The target is a nuclear transport factor 2 family protein from Paraglaciecola. Its site consists of the edge of a β-sheet, the loop that follows and the neighbouring N-terminal helix.

Target sequence: MNSTHTIEQVMVVLESYFDGLYHADSNILAPLFHSDARYVNTVAGDYMNYSMSEYLSTVKERKSPASLAQSRCDNVISIEIDGESMCFAKLSMMMLGREYLDYLTLIFSDGRWQIVSKVFSYKAIKGGL

Starting minibinder, 90 residues: NPIDIKLKGDKKTFEEFKAFIERLLKKAPKQKKKAEELFKDIEKELEEEGSFELAPLIPKSMFDPKAKNLDKAFDEFFDSVKKYREERKK

This is the structural model for those sequences.
């Protein structure tokens, strides 16, 4: 990450996040997260609150959308930035028959933007999954 | 689709944002005056309030290094900023 504007720096992290999810690649994802980060699935009956090591273990166990030749469908909905230290991002993506809504909180720490909270929900994509 | 951004901060945040916009303005020759007007408006807000807030729509082309002209993207950007700031003055 160079000395570009905060918005651009955050966008690079979010693009890498989408890449990491699309490829189910824990090596892409791990450096994007703060070591204290929490991963929270909010869907009733599927609740999880994981450390980063627990989350990355689940990523290693799944088939990636890329391996199944799925079309890439991800989007940054909004970003709220407060100064140079705190950011909240809303993201959407479709992967493996689900539509996800991700709420990410990022902080600037150790000279880079890092995810400290991933809280998300999903629903099944209608029509034959 | 453009990205909804909400940006809040102090003078340091503004100077960083200004530098970002000025770099992009090299690709938007028609938009320099509107940008200068916006910067003056934000500078007044900073002087009076100690902070500023913007809620621009940022077209994805503003993040595309291959984009050659951003005048149309800045039209959308300035329209969104103007609407937000007018509503805040109420």
């Amino acid at each position: 990450m160079n000395s570009t504007h905060t918005i651009e720096q955050v966008m690079v992290v979010l693009e890498s996040y989408f890449d990491g999810l699309y490829h189910a690649d824990s090596n892409i994802l791990a450096p994007l997260f703060h070591s204290d980060a929490r991963y929270v699935n909010t869907v009733a009956g599927d609740y999880m609150n994981y450390s980063m090591s627990e989350y990355l273990s689940t990523v290693k166990e799944r088939k990636s959308p890329a391996s199944l030749a799925q079309s890439r469908c991800d989007n940054v909905i909004s970003i709220e930035i407060d100064g140079e230290s705190m950011c909240f991002a809303k993201l959407s993506m479709m992967m493996l028959g689900r539509e996800y809504l991700d709420y990410l909180t990022l902080i600037f720490s150790d000279g880079r933007w890092q995810i400290v909270s991933k809280v998300f929900s999903y629903k099944a994509i209608k029509g034959g999954l | 689709n453009p990205i909804d951004i909400k940006l809040k901060g102090d003078k340091k945040t503004f100077e960083e944002f200004k530098a970002f916009i000025e770099r992009l303005l090299k690709k938007a020759p028609k938009q320099k005056k509107k940008a200068e007007e916006l910067f003056k408006d934000i500078e007044k807000e900073l002087e009076e309030e100690g902070s500023f807030e913007l809620a621009p729509l940022i077209p994805k082309s503003m993040f595309d290094p291959k984009a050659k002209n951003l005048d149309k993207a800045f039209d959308e950007f300035f329209d969104s900023v103007k609407k937000y700031r007018e509503e805040r003055k109420k």

All structures and effects on binding here are computed predictions, not measurements. At the start, the binder's first strand pairs with target residues Ile77 to Gly83, and its first helix lies against target His5 to Glu8 and Glu84. Each mutant is made from, and compared with, the best design so far, called the template.

The p.Phe63His mutant is expected to be a much weaker binder. Phe63 reaches from a binder loop to target Ile7, Glu8 and Met11, whereas histidine finds no stable contact. The smaller, more polar ring probably suits this largely hydrophobic patch poorly.

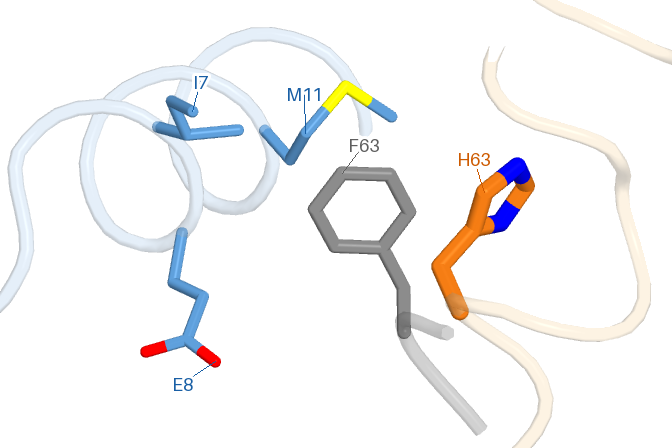
Binder p.Phe63His, old side chain gray and new orange, beside target Ile7, Glu8 and Met11 in blue. Each close-up shows one of several predicted models, with close polar atoms joined by dashes; a bond that most other predictions lack is treated as absent in the text.

With p.Lys8Arg, expected affinity is about the same, and the template stays. This strand position keeps its backbone hydrogen bonds to target Ile81 and Gly83, while packing against Asp82 becomes a salt bridge. Elsewhere, binder Glu16 stops packing against target His5.

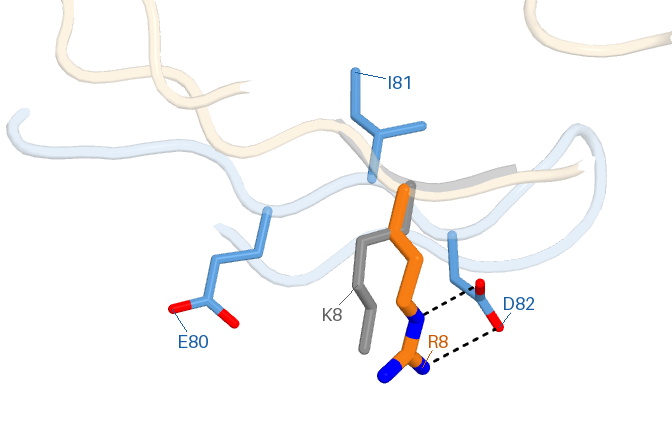
Binder p.Lys8Arg with target Glu80, Ile81 and Asp82.

The helix replacement p.Glu16Arg is expected to leave affinity essentially unchanged. Arginine turns a like-charge approach to target Glu84 into a salt bridge but gives up the hydrogen bonds to target Thr6, so gain and loss may cancel.

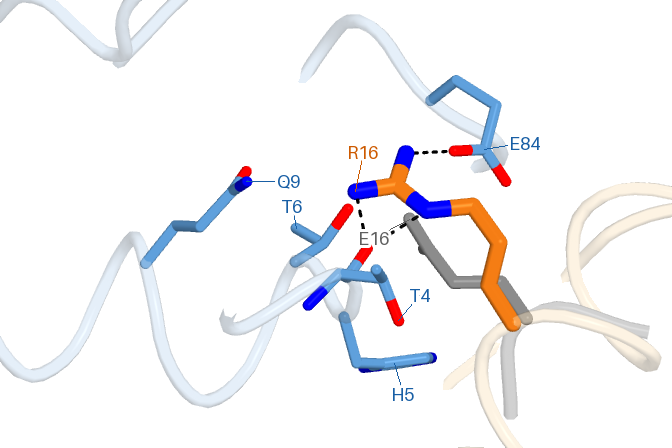
Binder p.Glu16Arg near target His5, Thr6 and Glu84.

At the same position, p.Glu16Asp is expected to enhance affinity, and this mutant becomes the template. Aspartate keeps the hydrogen bonds to target Thr6, adds one to the His5 backbone and no longer sits close to Glu84. The shorter acid plausibly caps the start of the target helix with less repulsion. Binder Arg23 also gains contact with target His5.

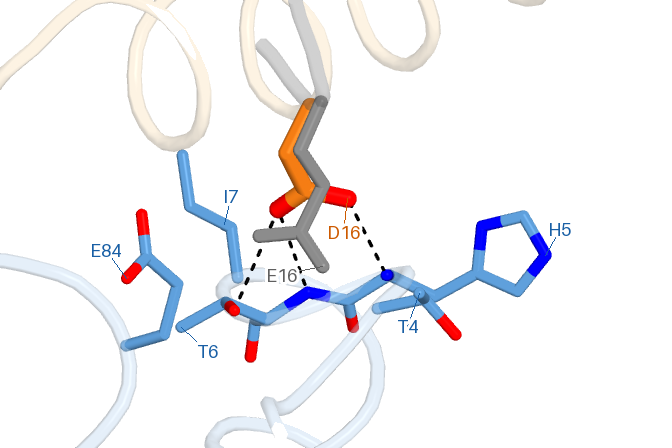
Binder p.Glu16Asp near target Thr4, His5, Thr6 and Glu84.

The p.Ile3Leu mutant is expected to bind about as well as the template. Leucine, early in the binder strand, still covers target Met11 and Val76 and trades Ile79 for Ser78. Either aliphatic shape seems to fit.

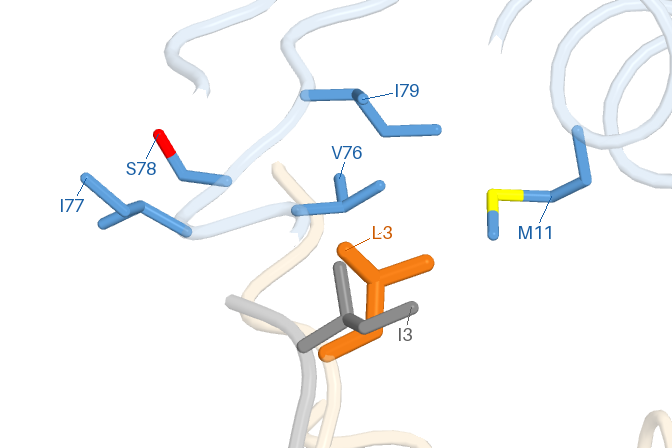
Binder p.Ile3Leu with target Met11, Val76, Ser78 and Ile79.

Little change in affinity is expected from p.Asp4Ile. Both residues rest against target Ser78 and pair with Ile77 and Ile79 through backbone hydrogen bonds, which need no particular side chain.

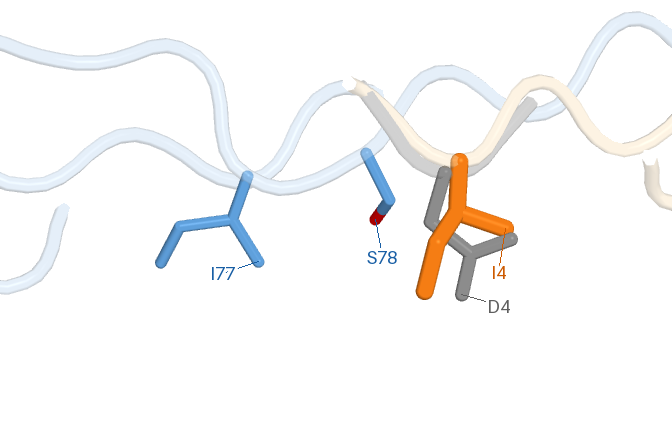
Binder p.Asp4Ile beside target Ile77 and Ser78.

The replacement p.Ile5Thr is expected to reduce affinity sharply. Isoleucine only grazes target Ile7 and Ile79, while threonine hydrogen-bonds to the Val76 backbone in a shifted pose. Binder Lys6 and Lys8 now pair with target Ile77 and Ile79, and binder Ile3 loses its hydrophobic contacts. A polar group here apparently lets the strand slip out of register.

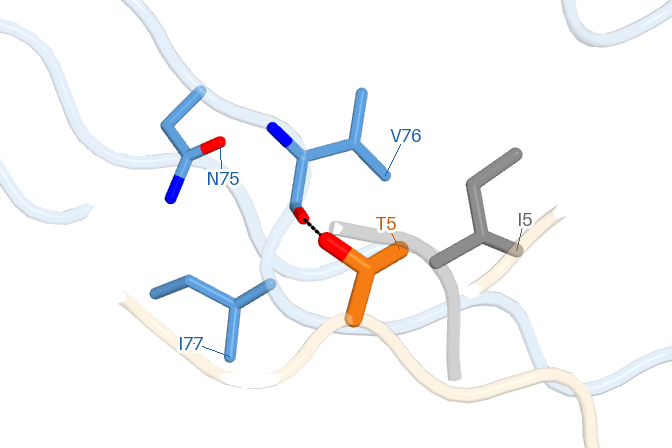
Binder p.Ile5Thr with target Asn75, Val76 and Ile77, the old binder laid onto the new pose.

For p.Asp4Thr, expected affinity stays level. Backbone pairing and the contact with target Ser78 again persist, suggesting that this position works mainly through its main chain. The template keeps Asp4.

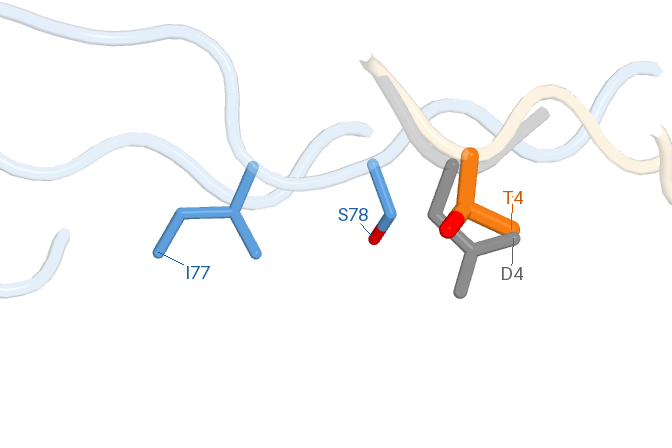
Binder p.Asp4Thr beside target Ile77 and Ser78.

The p.Gly9Ser mutant is expected to be a far weaker binder. Glycine, at the strand's end, just brushes target Gly83. Serine adds hydrogen bonds to target Asp82 and Gly83, but backbone bonds from binder Lys8 to Gly83 and binder Thr13 to target Glu84 disappear. A side chain here may distort the fit against the target loop.

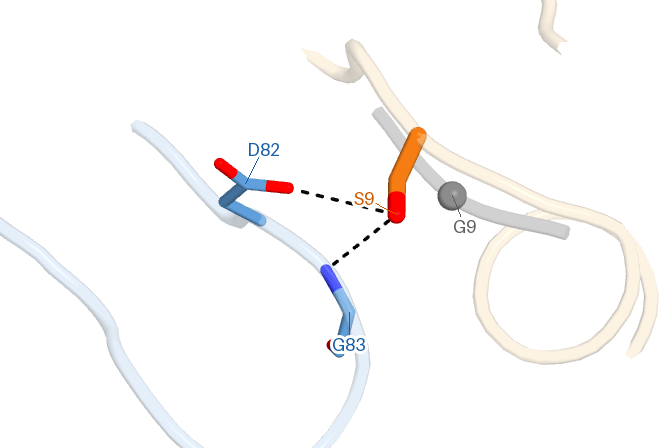
Binder p.Gly9Ser with target Asp82 and Gly83.

With p.Leu7Arg, no appreciable change in affinity is expected. Like leucine, arginine lies against target Ile81, and it also reaches target Ile7 and the Gly83 backbone. Its long aliphatic stem probably stands in for leucine.

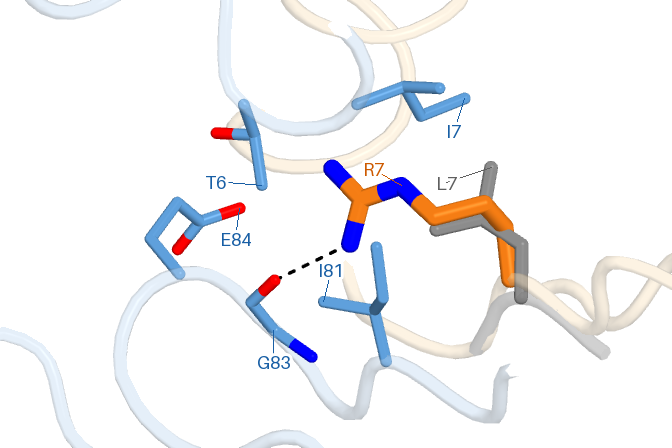
Binder p.Leu7Arg among target Ile7, Ile81 and Gly83.

The helix replacement p.Lys12Val is expected to reduce affinity greatly. Lysine lies against target Glu84, but the mutant cannot be placed reliably on the target, so its contacts offer no explanation. The lost positive charge and valine's low helix propensity are both possible causes.

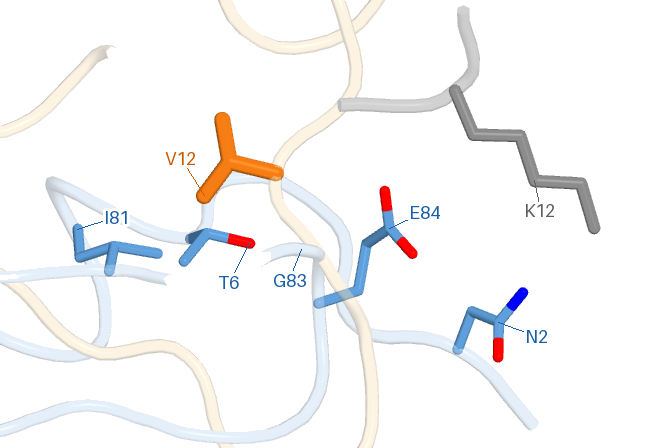
Binder p.Lys12Val laid onto the earlier design's pose, near target Thr6, Gly83 and Glu84.

From p.Ile3Lys, a much weaker binder is expected. Isoleucine's packing against target Met11, Val76 and Ile79 gives way to glancing contact with Val76 and Ile77, and binder Asp4 loses its backbone bond to Ile77. A patch that accepts isoleucine or leucine seems ill suited to a charged group.

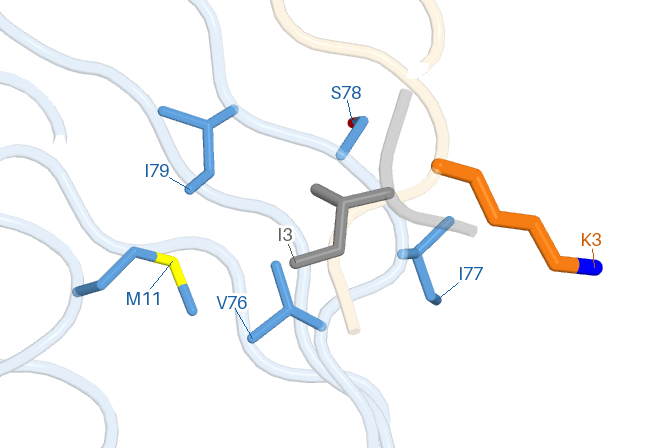
Binder p.Ile3Lys with target Met11, Val76, Ile77 and Ile79.

The p.Leu7Asn mutant is expected to be a weaker binder. Asparagine hardly reaches target Ile81, which both leucine and arginine cover. The position therefore appears to need a sufficient length of nonpolar side chain.

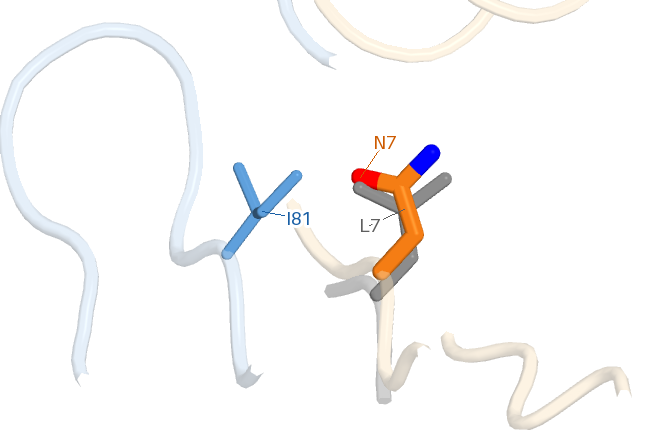
Binder p.Leu7Asn beside target Ile81.

Made on the template carrying Asp16, p.Lys8Arg is expected to enhance affinity and is carried forward. Lysine here offers only backbone pairing, to which arginine adds packing and a salt bridge with target Asp82. Binder Lys12 also gains a salt bridge to target Glu84, and binder Asp16 and Phe20 gain contacts with target His5. The same replacement is neutral in the starting design, so its value seems to depend on context.

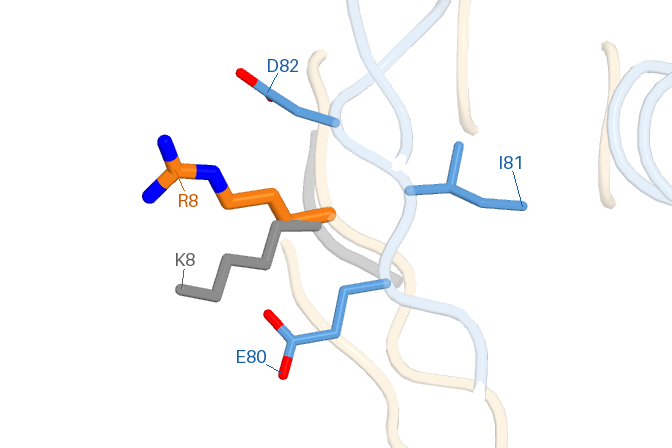
Binder p.Lys8Arg with target Glu80, Ile81 and Asp82.

The helix replacement p.Ala19Ser is expected to make little difference to affinity. Serine hydrogen-bonds to target His5, which alanine scarcely contacts, but binder Asp16 loses its bond to that side chain. One partner may simply displace the other.

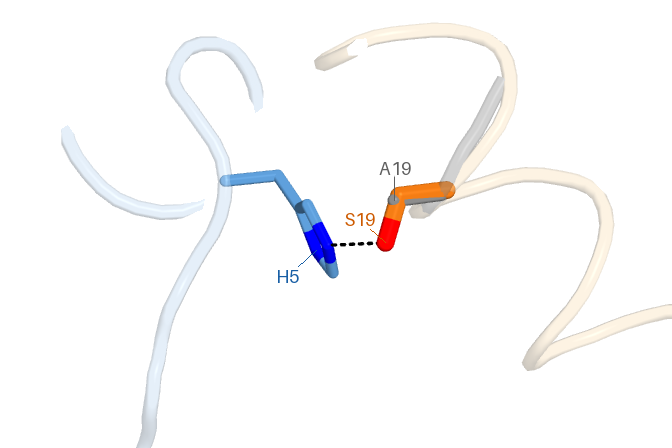
Binder p.Ala19Ser beside target His5.

The p.Arg8Gln mutant is expected to be a comparable binder, and Arg8 stays. Glutamine keeps the backbone pairing and the packing against target Asp82, with a hydrogen bond in place of the salt bridge. Reaching Asp82 with a donor may matter more than carrying a charge.

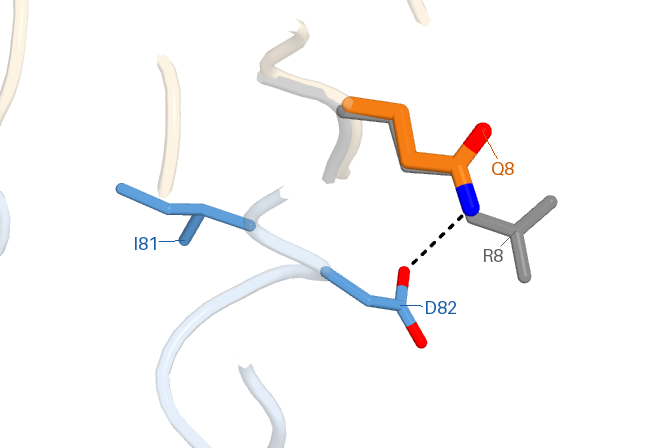
Binder p.Arg8Gln with target Ile81 and Asp82.

With p.Phe20Ile, a large drop in affinity is expected. From the binder helix, phenylalanine spans target His5, Ile7 and Glu8, while isoleucine misses Glu8. Binder Asp16 also loses a hydrogen bond to target His5. The broad ring probably seats the two helices together better than a β-branched side chain does.

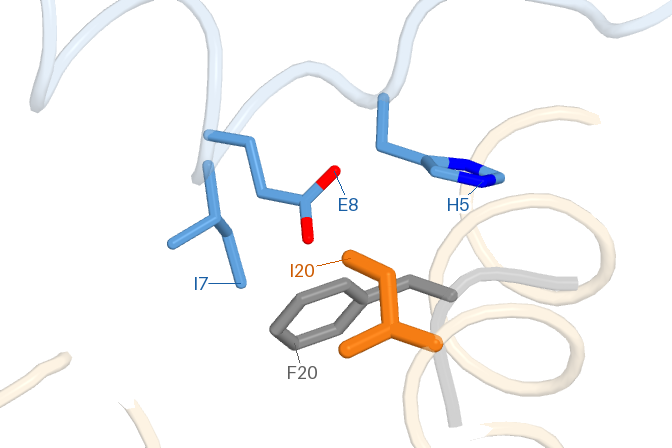
Binder p.Phe20Ile against target His5, Ile7 and Glu8.

The p.Ile5Val mutant is expected to be a stronger binder and becomes the template. Isoleucine here contacts target Ile79, whereas valine meets both Ile7 and Ile79, and binder Asp4 regains its backbone bond to target Ile77. Valine resembles threonine in shape but lacks the hydroxyl, so the position seems to favor a compact, wholly nonpolar side chain.

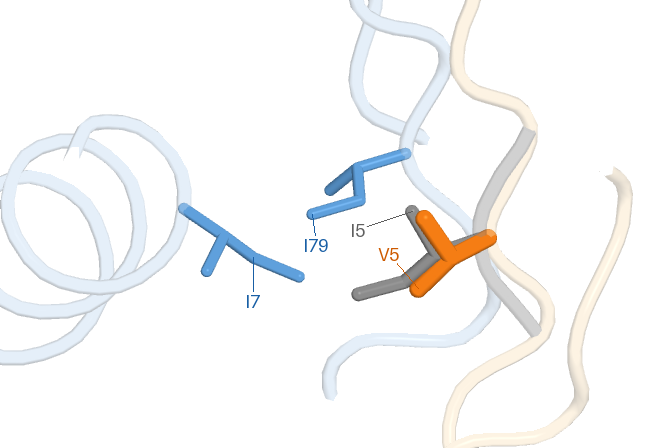
Binder p.Ile5Val with target Ile7 and Ile79.

The best design overall is p.Ile5Val + p.Lys8Arg + p.Glu16Asp. It is expected to be a much stronger binder than the starting design, and its interface is predicted with confidence.

Final sequence: NPIDVKLRGDKKTFEDFKAFIERLLKKAPKQKKKAEELFKDIEKELEEEGSFELAPLIPKSMFDPKAKNLDKAFDEFFDSVKKYREERKK

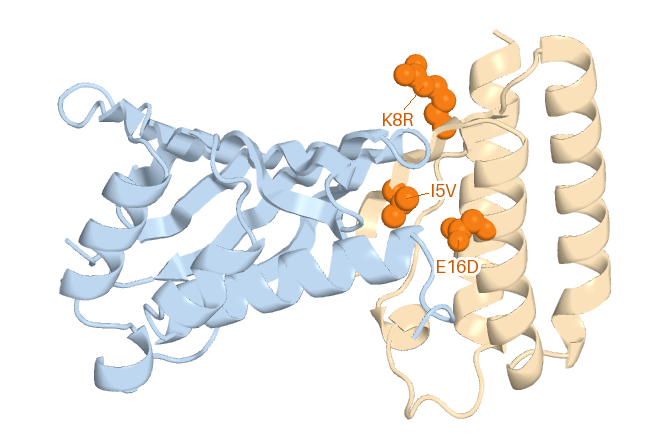
The final complex, target pale blue and binder pale orange, with the replaced side chains Val5, Arg8 and Asp16 as orange spheres.

Against this target, the predictions favor a binder strand paired in register with target Ile77 to Gly83 through the backbone of binder positions 4, 6 and 8. The intervening side chains supply nonpolar packing: isoleucine or leucine at 3, valine at 5, and leucine or long-stemmed arginine at 7. Position 4 tolerates varied side chains, while position 8 suits arginine or glutamine reaching target Asp82. Against the target helix, the predictions favor a short acid at binder position 16 for target His5 and Thr6, and phenylalanines at 20 and 63 over target Ile7 and Glu8.

In the binder, they disfavor lysine at 3, short polar residues at 5 and 7, serine in place of Gly9, valine in place of Lys12, and the smaller substitutes tried for either phenylalanine. An added hydrogen bond or salt bridge tends to bring no predicted benefit when it costs existing packing or shifts the strand.